Client: How does a binder grip a surface that mixes greasy side chains, exposed backbone and charges of both signs? My target is a C2H2-type domain-containing protein from Thermoprotei, possibly just one domain of it, and my binder is a nanobody, numbered sequentially along its chain.

Target: MPSASALASKLVPYVARIAAGIRVDRKKIEEIAGPSMARIALEVIDRVVPWIVTTRNGLLRCGLCGKGPFTKRGLYLHLIRVHQADIRYMIEDELERLIKVMHTYGAWKI

Starting nanobody: QVQLQESGGGLVQAGGSLRLSCAASGSTSSIFTTGWYRQAPGKEREFVAAINSRGYTNYADSVKGRFTISRDNAKNTVYLQMNSLKPEDTAVYYCAVKEEGSREWSYWGQGTQVTVSS

Predicted structure:
């Protein structure tokens, strides 16, 4: 299983694309996370996306610094080039929190 | 429905400090992110800072190191501590909230005036 840090790094492009309104293949996210982590990865994405994008009257702005408006591709590139580290840390922190919850319940079931 | 009330604005000399408050009432359990925006005369409303339900904070470049956003969950209140104020910080400051699952600011306060004299 990949570490939370390694998985977070792999999820950054998918979180940024979803935030920008660019379609992604859910199966690809599930393959990256693996069977045991797929549901957690999808939940983490849902929790992070609203933080990193703001929409107003159909116009996209960065939720982290307020810059914009952007096109879909423009926001994606801005998030990757300017905020990749912050986004990765947000994903990693959410993963670590949910993994700890899973280990608590897993310890009961194992 | 969420209602927002800003307070703490006023007149302050450059180099001074103010603390703004944003008290939320109503259906506050749906709040995902609280943020501050400001609008100076003749300018577009601009992002200042935000804090989400996990405690992550983000700041506009123009205020990093001078402003601090924080939250008191027991009071449903978000604070903006503004230090080392400059005349350029003069604006009406608005708080806003995003509800869970929303990418748009769902509710806005009426605003509080901050005036920084040189």
């Amino acid at each position: 299983m990949p570490s939370a840090s390694a998985l977070a790094s792999k999820l950054v492009p998918y979180v940024a694309r979803i935030a920008a309104g660019i379609r992604v293949d859910r199966k690809k996210i599930e393959e990256i996370a693996g069977p045991s982590m797929a549901r957690i990865a999808l939940e983490v994405i849902d929790r992070v996306v609203p933080w990193i994008v703001t929409t107003r009257n159909g116009l996209l702005r960065c939720g982290l610094c307020g810059k914009g408006p952007f096109t879909k591709r423009g926001l994606y590139l801005h998030l990757i080039r300017v905020h990749q580290a912050d986004i990765r840390y947000m994903i990693e922190d959410e993963l670590e929190r949910l993994i700890k919850v899973m280990h608590t319940y897993g310890a009961w079931k194992i | 429905q969420v209602q927002l009330q800003e307070s703490g604005g006023g007149l302050v000399q450059a180099g001074g400090s103010l603390r703004l408050s944003c008290a939320a009432s109503g259906s506050t359990s749906s709040i995902f992110t609280t943020g501050w925006y400001r609008q100076a005369p003749g300018k577009e409303r601009e992002f200042v800072a935000a804090i989400n339900s996990r405690g992550y904070t983000n700041y506009a470049d123009s205020v990093k190191g001078r402003f601090t956003i924080s939250r008191d969950n027991a009071k449903n209140t978000v604070y903006l501590q503004m230090n080392s104020l400059k005349p350029e910080d003069t604006a009406v400051y608005y708080c806003a909230v995003k509800e869970e699952g929303s990418r748009e600011w769902s509710y806005w306060g009426q605003g509080t005036q901050v005036t920084v004299s040189s």

Consultant: It has to match each patch with suitable chemistry. All structures and binding changes here are computed rather than measured, reflecting how a structure prediction model rates each variant's interface.

Client: Should I expect the nanobody mutation Y59N, in CDR2, to leave binding intact or change it?

Consultant: Change it for the better, by prediction, so Y59N is carried forward. Both side chains only graze target L64. Elsewhere, binder R45 no longer sits near target R56, which may ease repulsion, but the local contacts don't explain the gain.

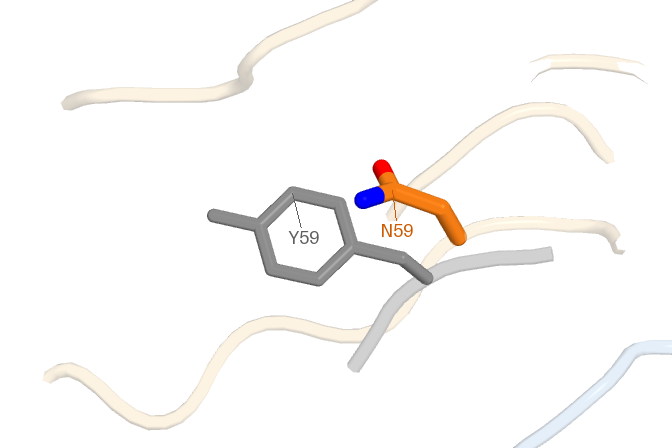
Y59N is shown with the old side chain gray and the new one orange; target residues, blue in close-ups, are too distant to appear here. The close-ups each come from a single predicted structure, whose polar contacts are dashed; the discussion ignores those that don't recur across predictions.

Client: Does R103N, in CDR3, lose or gain affinity relative to the best design so far?

Consultant: It loses a great deal of predicted affinity. Arginine hydrogen-bonds to the backbone of target I18 and A19, rests against V53, and pairs backbone to backbone with T55. With asparagine, probably too short to span these contacts, the nanobody cannot be placed reliably.

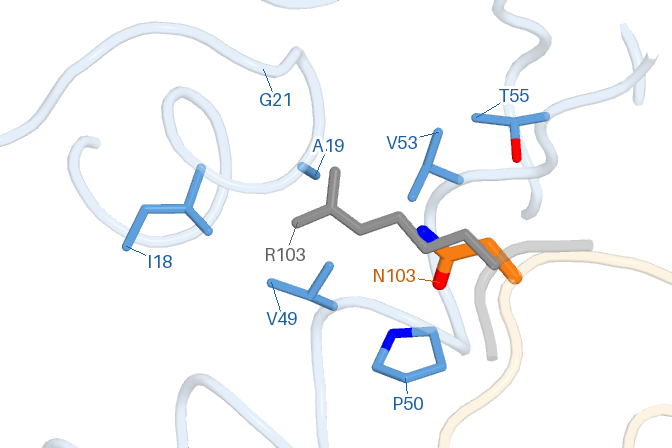
R103N is shown with target I18, A19, V53 and T55.

Client: If the best design so far acquires E104N, next door, which way does binding move?

Consultant: Sharply downward, in the model. Both residues hydrogen-bond to target T55, but asparagine loses glutamate's packing against it. Removing a negative charge near target R56 may also matter, since the contact change alone seems small for such a drop.

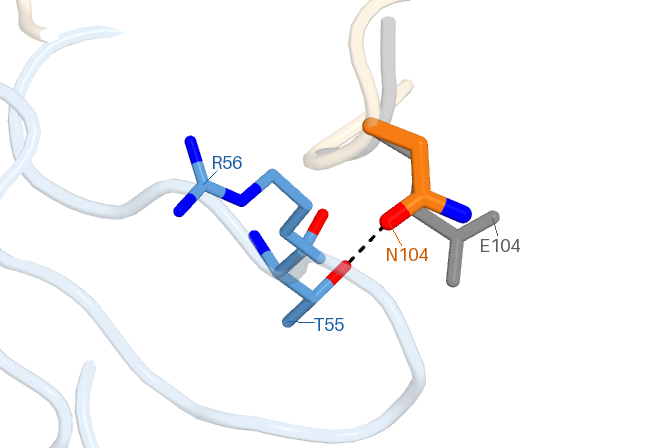
E104N is shown with target T55 and R56.

Client: Would N52V, in CDR2, leave binding intact?

Consultant: No, predicted binding becomes far worse. Asparagine lies against target W51, and valine leaves no dependable arrangement of the complex. A greasy residue might seem suited to tryptophan, but valine's branching or lack of polarity may fit poorly here.

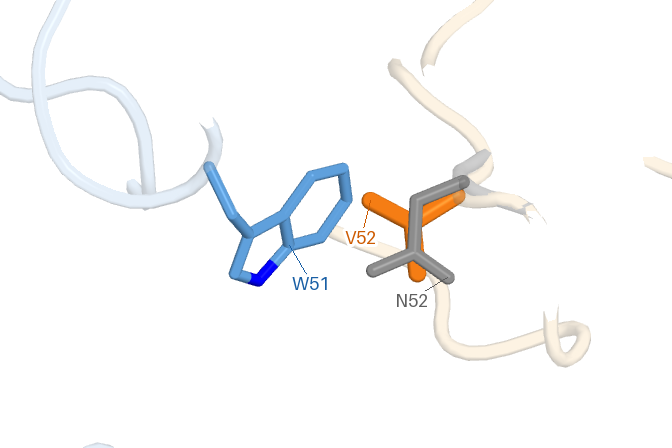
N52V is overlaid on the earlier design's pose beside target W51.

Client: Does T33W, in CDR1, gain or lose affinity?

Consultant: It is predicted to lose heavily. Threonine only brushes target W51, and with tryptophan the model finds no convincing fit. The large ring plausibly needs more room than this spot offers.

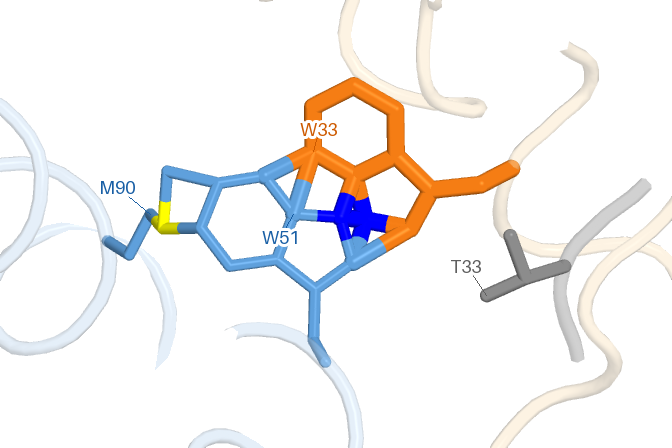
T33W is shown with target W51 and M90.

Client: Suppose the next step is N58I, in CDR2. Where does binding go?

Consultant: Far downward, the prediction says. Asparagine sits against target L64, whereas the isoleucine variant has no trustworthy placement. Despite the hydrophobic neighbour, an amide may better suit the backbone of this target loop.

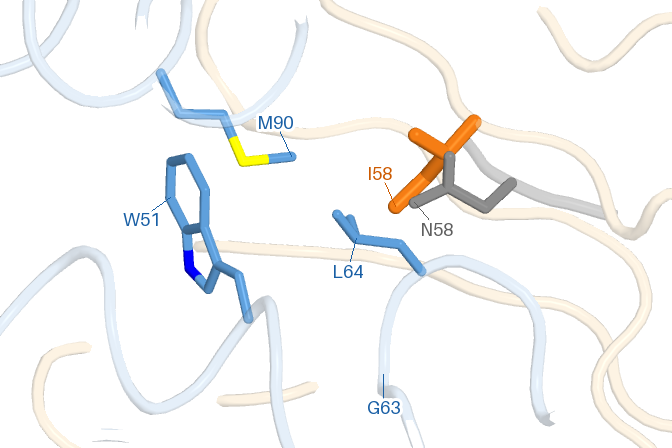
N58I is shown with target W51, G63, L64 and M90.

Client: Should I expect R54Y, also in CDR2, to change binding?

Consultant: Yes, expect a large change for the worse. Arginine forms salt bridges with target D93 and E94 and leans on R97 despite their like charges. Tyrosine cannot make those bridges, which may be why its docking is uncertain.

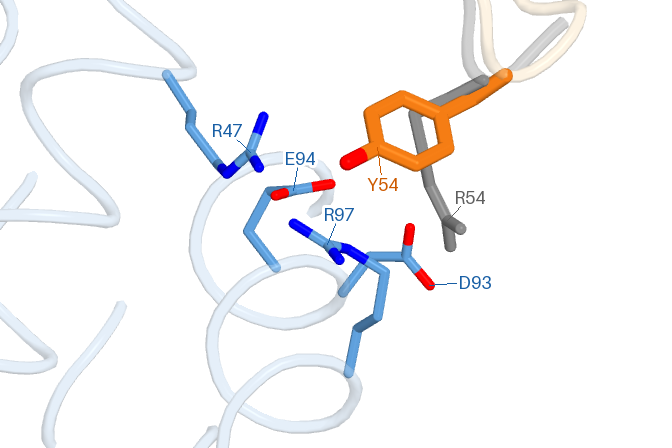
R54Y is overlaid on the earlier design's pose with target R47, D93, E94 and R97.

Client: Is R103S a gain or a loss against the best design so far?

Consultant: A predicted loss, though milder than with asparagine. Serine keeps the contact with target V53 and the backbone pairing with T55, but drops the hydrogen bonds to I18 and A19. Both replacements suggest that arginine's reach matters, though the contacts don't explain why serine is better tolerated.

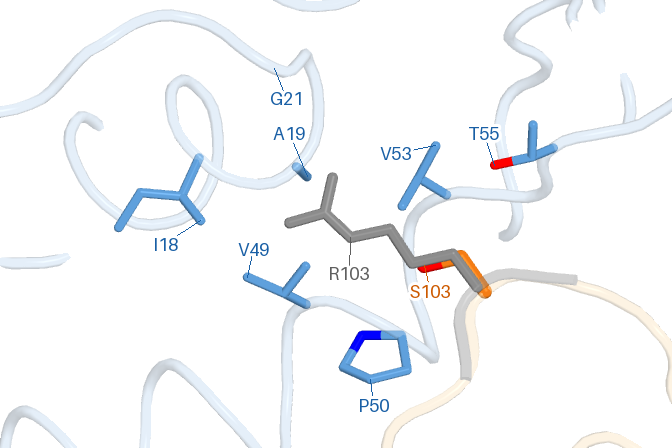
R103S is shown with target I18, A19, V53 and T55.

Client: Which direction would binding take with A50K, in CDR2?

Consultant: Steeply downward, as modelled. Alanine makes no consistent target contact, yet lysine leaves the complex without a reliable structure. A long, charged chain may be hard to accommodate near hydrophobic target W51 and L64.

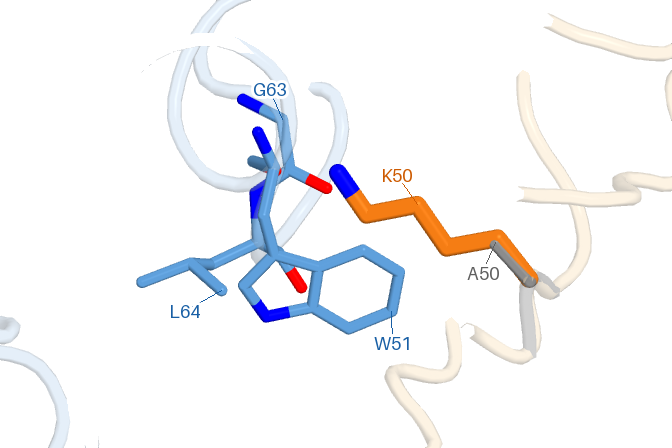
A50K is overlaid on the earlier design's pose with target W51, G63 and L64.

Client: Does R54V preserve binding or alter it?

Consultant: It makes predicted binding much worse. Valine cannot replace the salt bridges to target D93 and E94, and no clear binding mode emerges. Since an aromatic and a small aliphatic residue both fare badly, positive charge on a long chain probably matters.

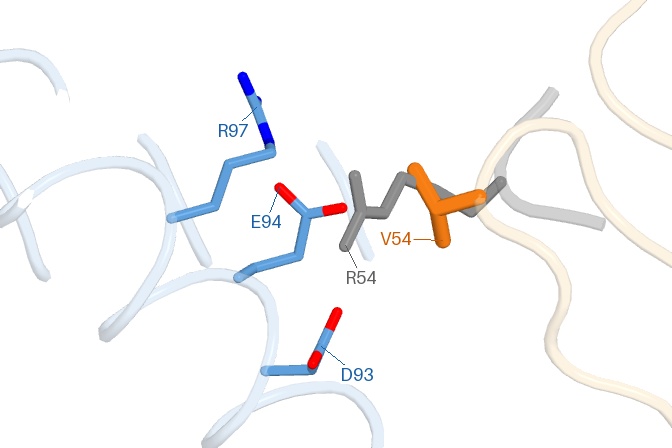
R54V is shown with target D93, E94 and R97.

Client: Does affinity rise or fall with G101F, in CDR3?

Consultant: Computed affinity falls a long way. Glycine just skims target P50, and with phenylalanine the nanobody's position becomes doubtful. The ring may crowd the interface, or the loop may need glycine's flexibility.

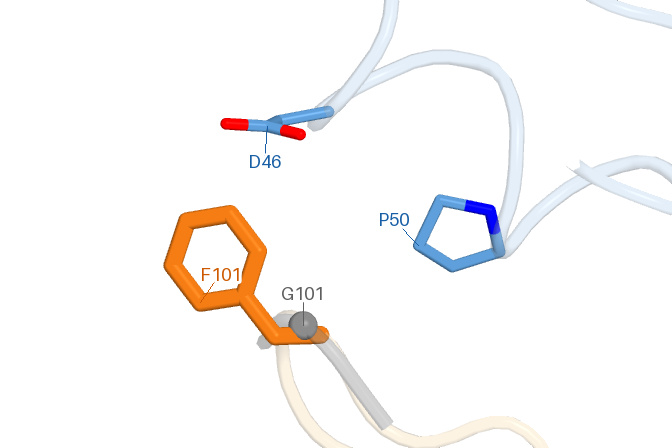
G101F is shown with target D46 and P50.

Client: If the best design so far takes on F32L, in CDR1, where does binding move?

Consultant: Downward, by prediction. Leucine still contacts target P50 and W51, as phenylalanine does. Elsewhere, binder F47 gains packing against target L64, while binder R54 loses its packing against target R97. A flat aromatic face probably suits the proline and tryptophan rings better.

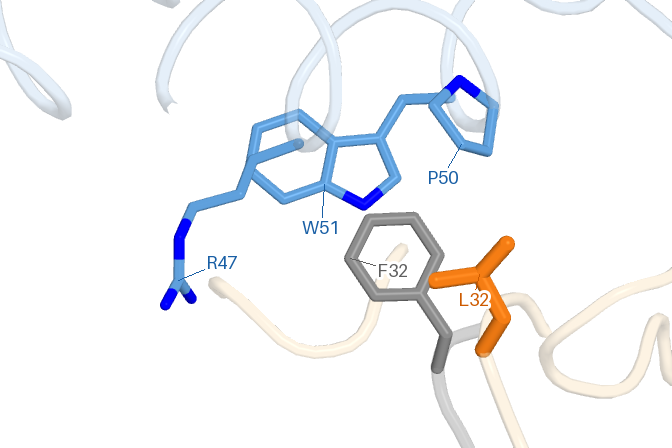
F32L is shown with target R47, P50 and W51.

Client: Should Y56V, in CDR2, leave binding as it is?

Consultant: No, expect it to be far worse. Tyrosine nestles against target Y89 and M90 and hydrogen-bonds to D93. Valine has neither its reach nor its hydroxyl, which may explain why the model cannot settle on a complex.

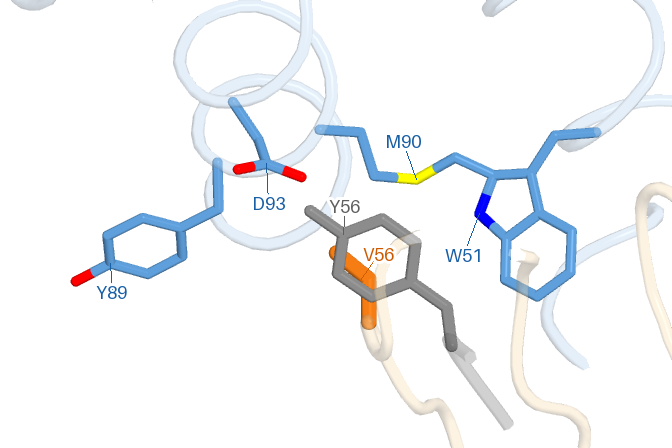
Y56V is shown with target W51, Y89, M90 and D93.

Client: Does K98L, in CDR3, lose or gain affinity relative to the best design so far?

Consultant: It suffers a large predicted loss. Lysine hydrogen-bonds to the backbone of target P50 and V53, and both bonds to and rests against T54. Leucine's side chain cannot donate hydrogen bonds, a likely reason that no credible docking remains.

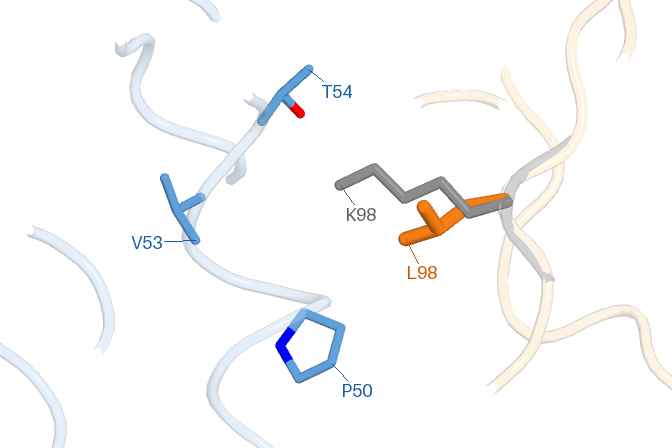
K98L is overlaid on the earlier design's pose with target P50, V53 and T54.

Client: If the next step is T33Q, which way does binding move?

Consultant: Far upward, in the model, so T33Q joins Y59N in the best design so far. Glutamine lightly touches target P50 as well as W51, which threonine already brushes. The larger changes lie elsewhere: binder F32 now packs against target R47, binder R54 against target E94, and binder Y56 hydrogen-bonds to target D86. I infer that a flexible polar chain helps the surrounding loops settle where rigid tryptophan does not fit.

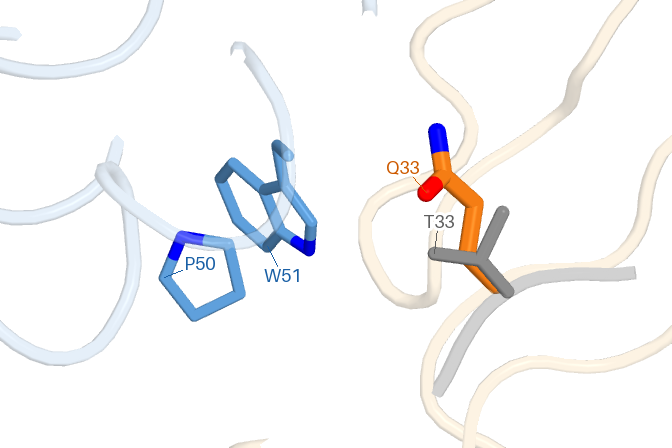
T33Q is shown with target P50 and W51.

Client: On that background, should I expect Y56V to change binding?

Consultant: Yes, predicted binding is again far worse. Tyrosine now hydrogen-bonds to target D86 and lies against D86, Y89 and M90, while valine gives no secure placement. The ring and hydroxyl seem useful whichever aspartate is the partner.

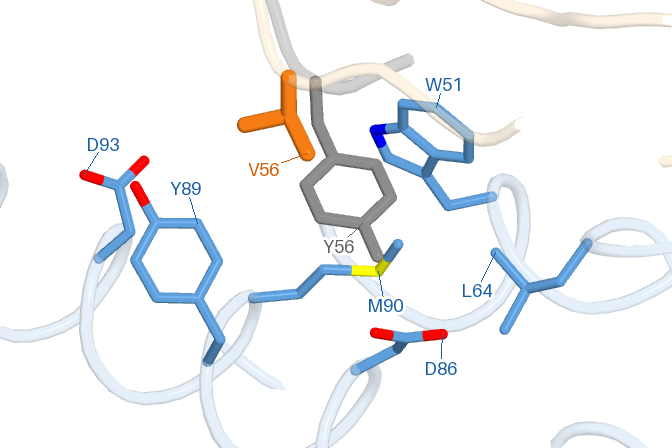
Y56V is shown with target D86, Y89, M90 and D93.

Client: Which design is best overall?

Consultant: T33Q/Y59N, which has a confidently modelled interface and is predicted to bind far better than the start.

Final nanobody: QVQLQESGGGLVQAGGSLRLSCAASGSTSSIFQTGWYRQAPGKEREFVAAINSRGYTNNADSVKGRFTISRDNAKNTVYLQMNSLKPEDTAVYYCAVKEEGSREWSYWGQGTQVTVSS

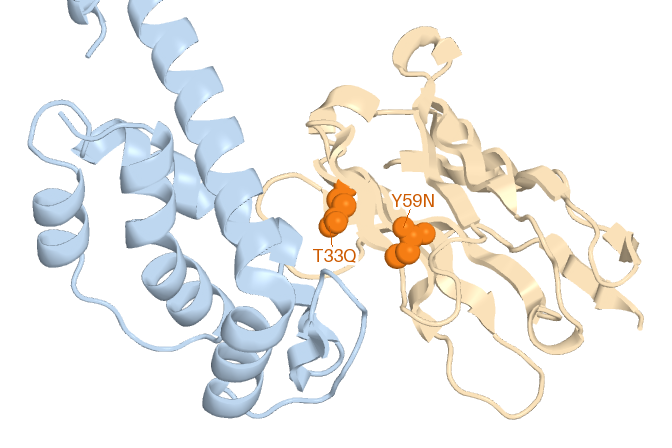
The whole final complex shows the target in pale blue and the binder in pale orange, with the T33Q/Y59N side chains as orange spheres.

Client: What does this target want from a binder?

Consultant: The predictions favor long, positive side chains at three binder positions: K98 and R103 to donate hydrogen bonds to target backbone, and R54 to pair with target D93 and E94. They favor aromatics at two, F32 against target P50 and W51, and Y56 against target Y89 and M90 with a hydrogen bond to D86. Binder N52, N58 and E104 are best retained, alongside glutamine at 33 and asparagine at 59, where predicted gains come from residues that scarcely touch the target. The predictions disfavor shortening the anchoring side chains, replacing polar contacts with greasy ones, and adding bulk such as tryptophan at binder 33, lysine at 50 or phenylalanine at 101.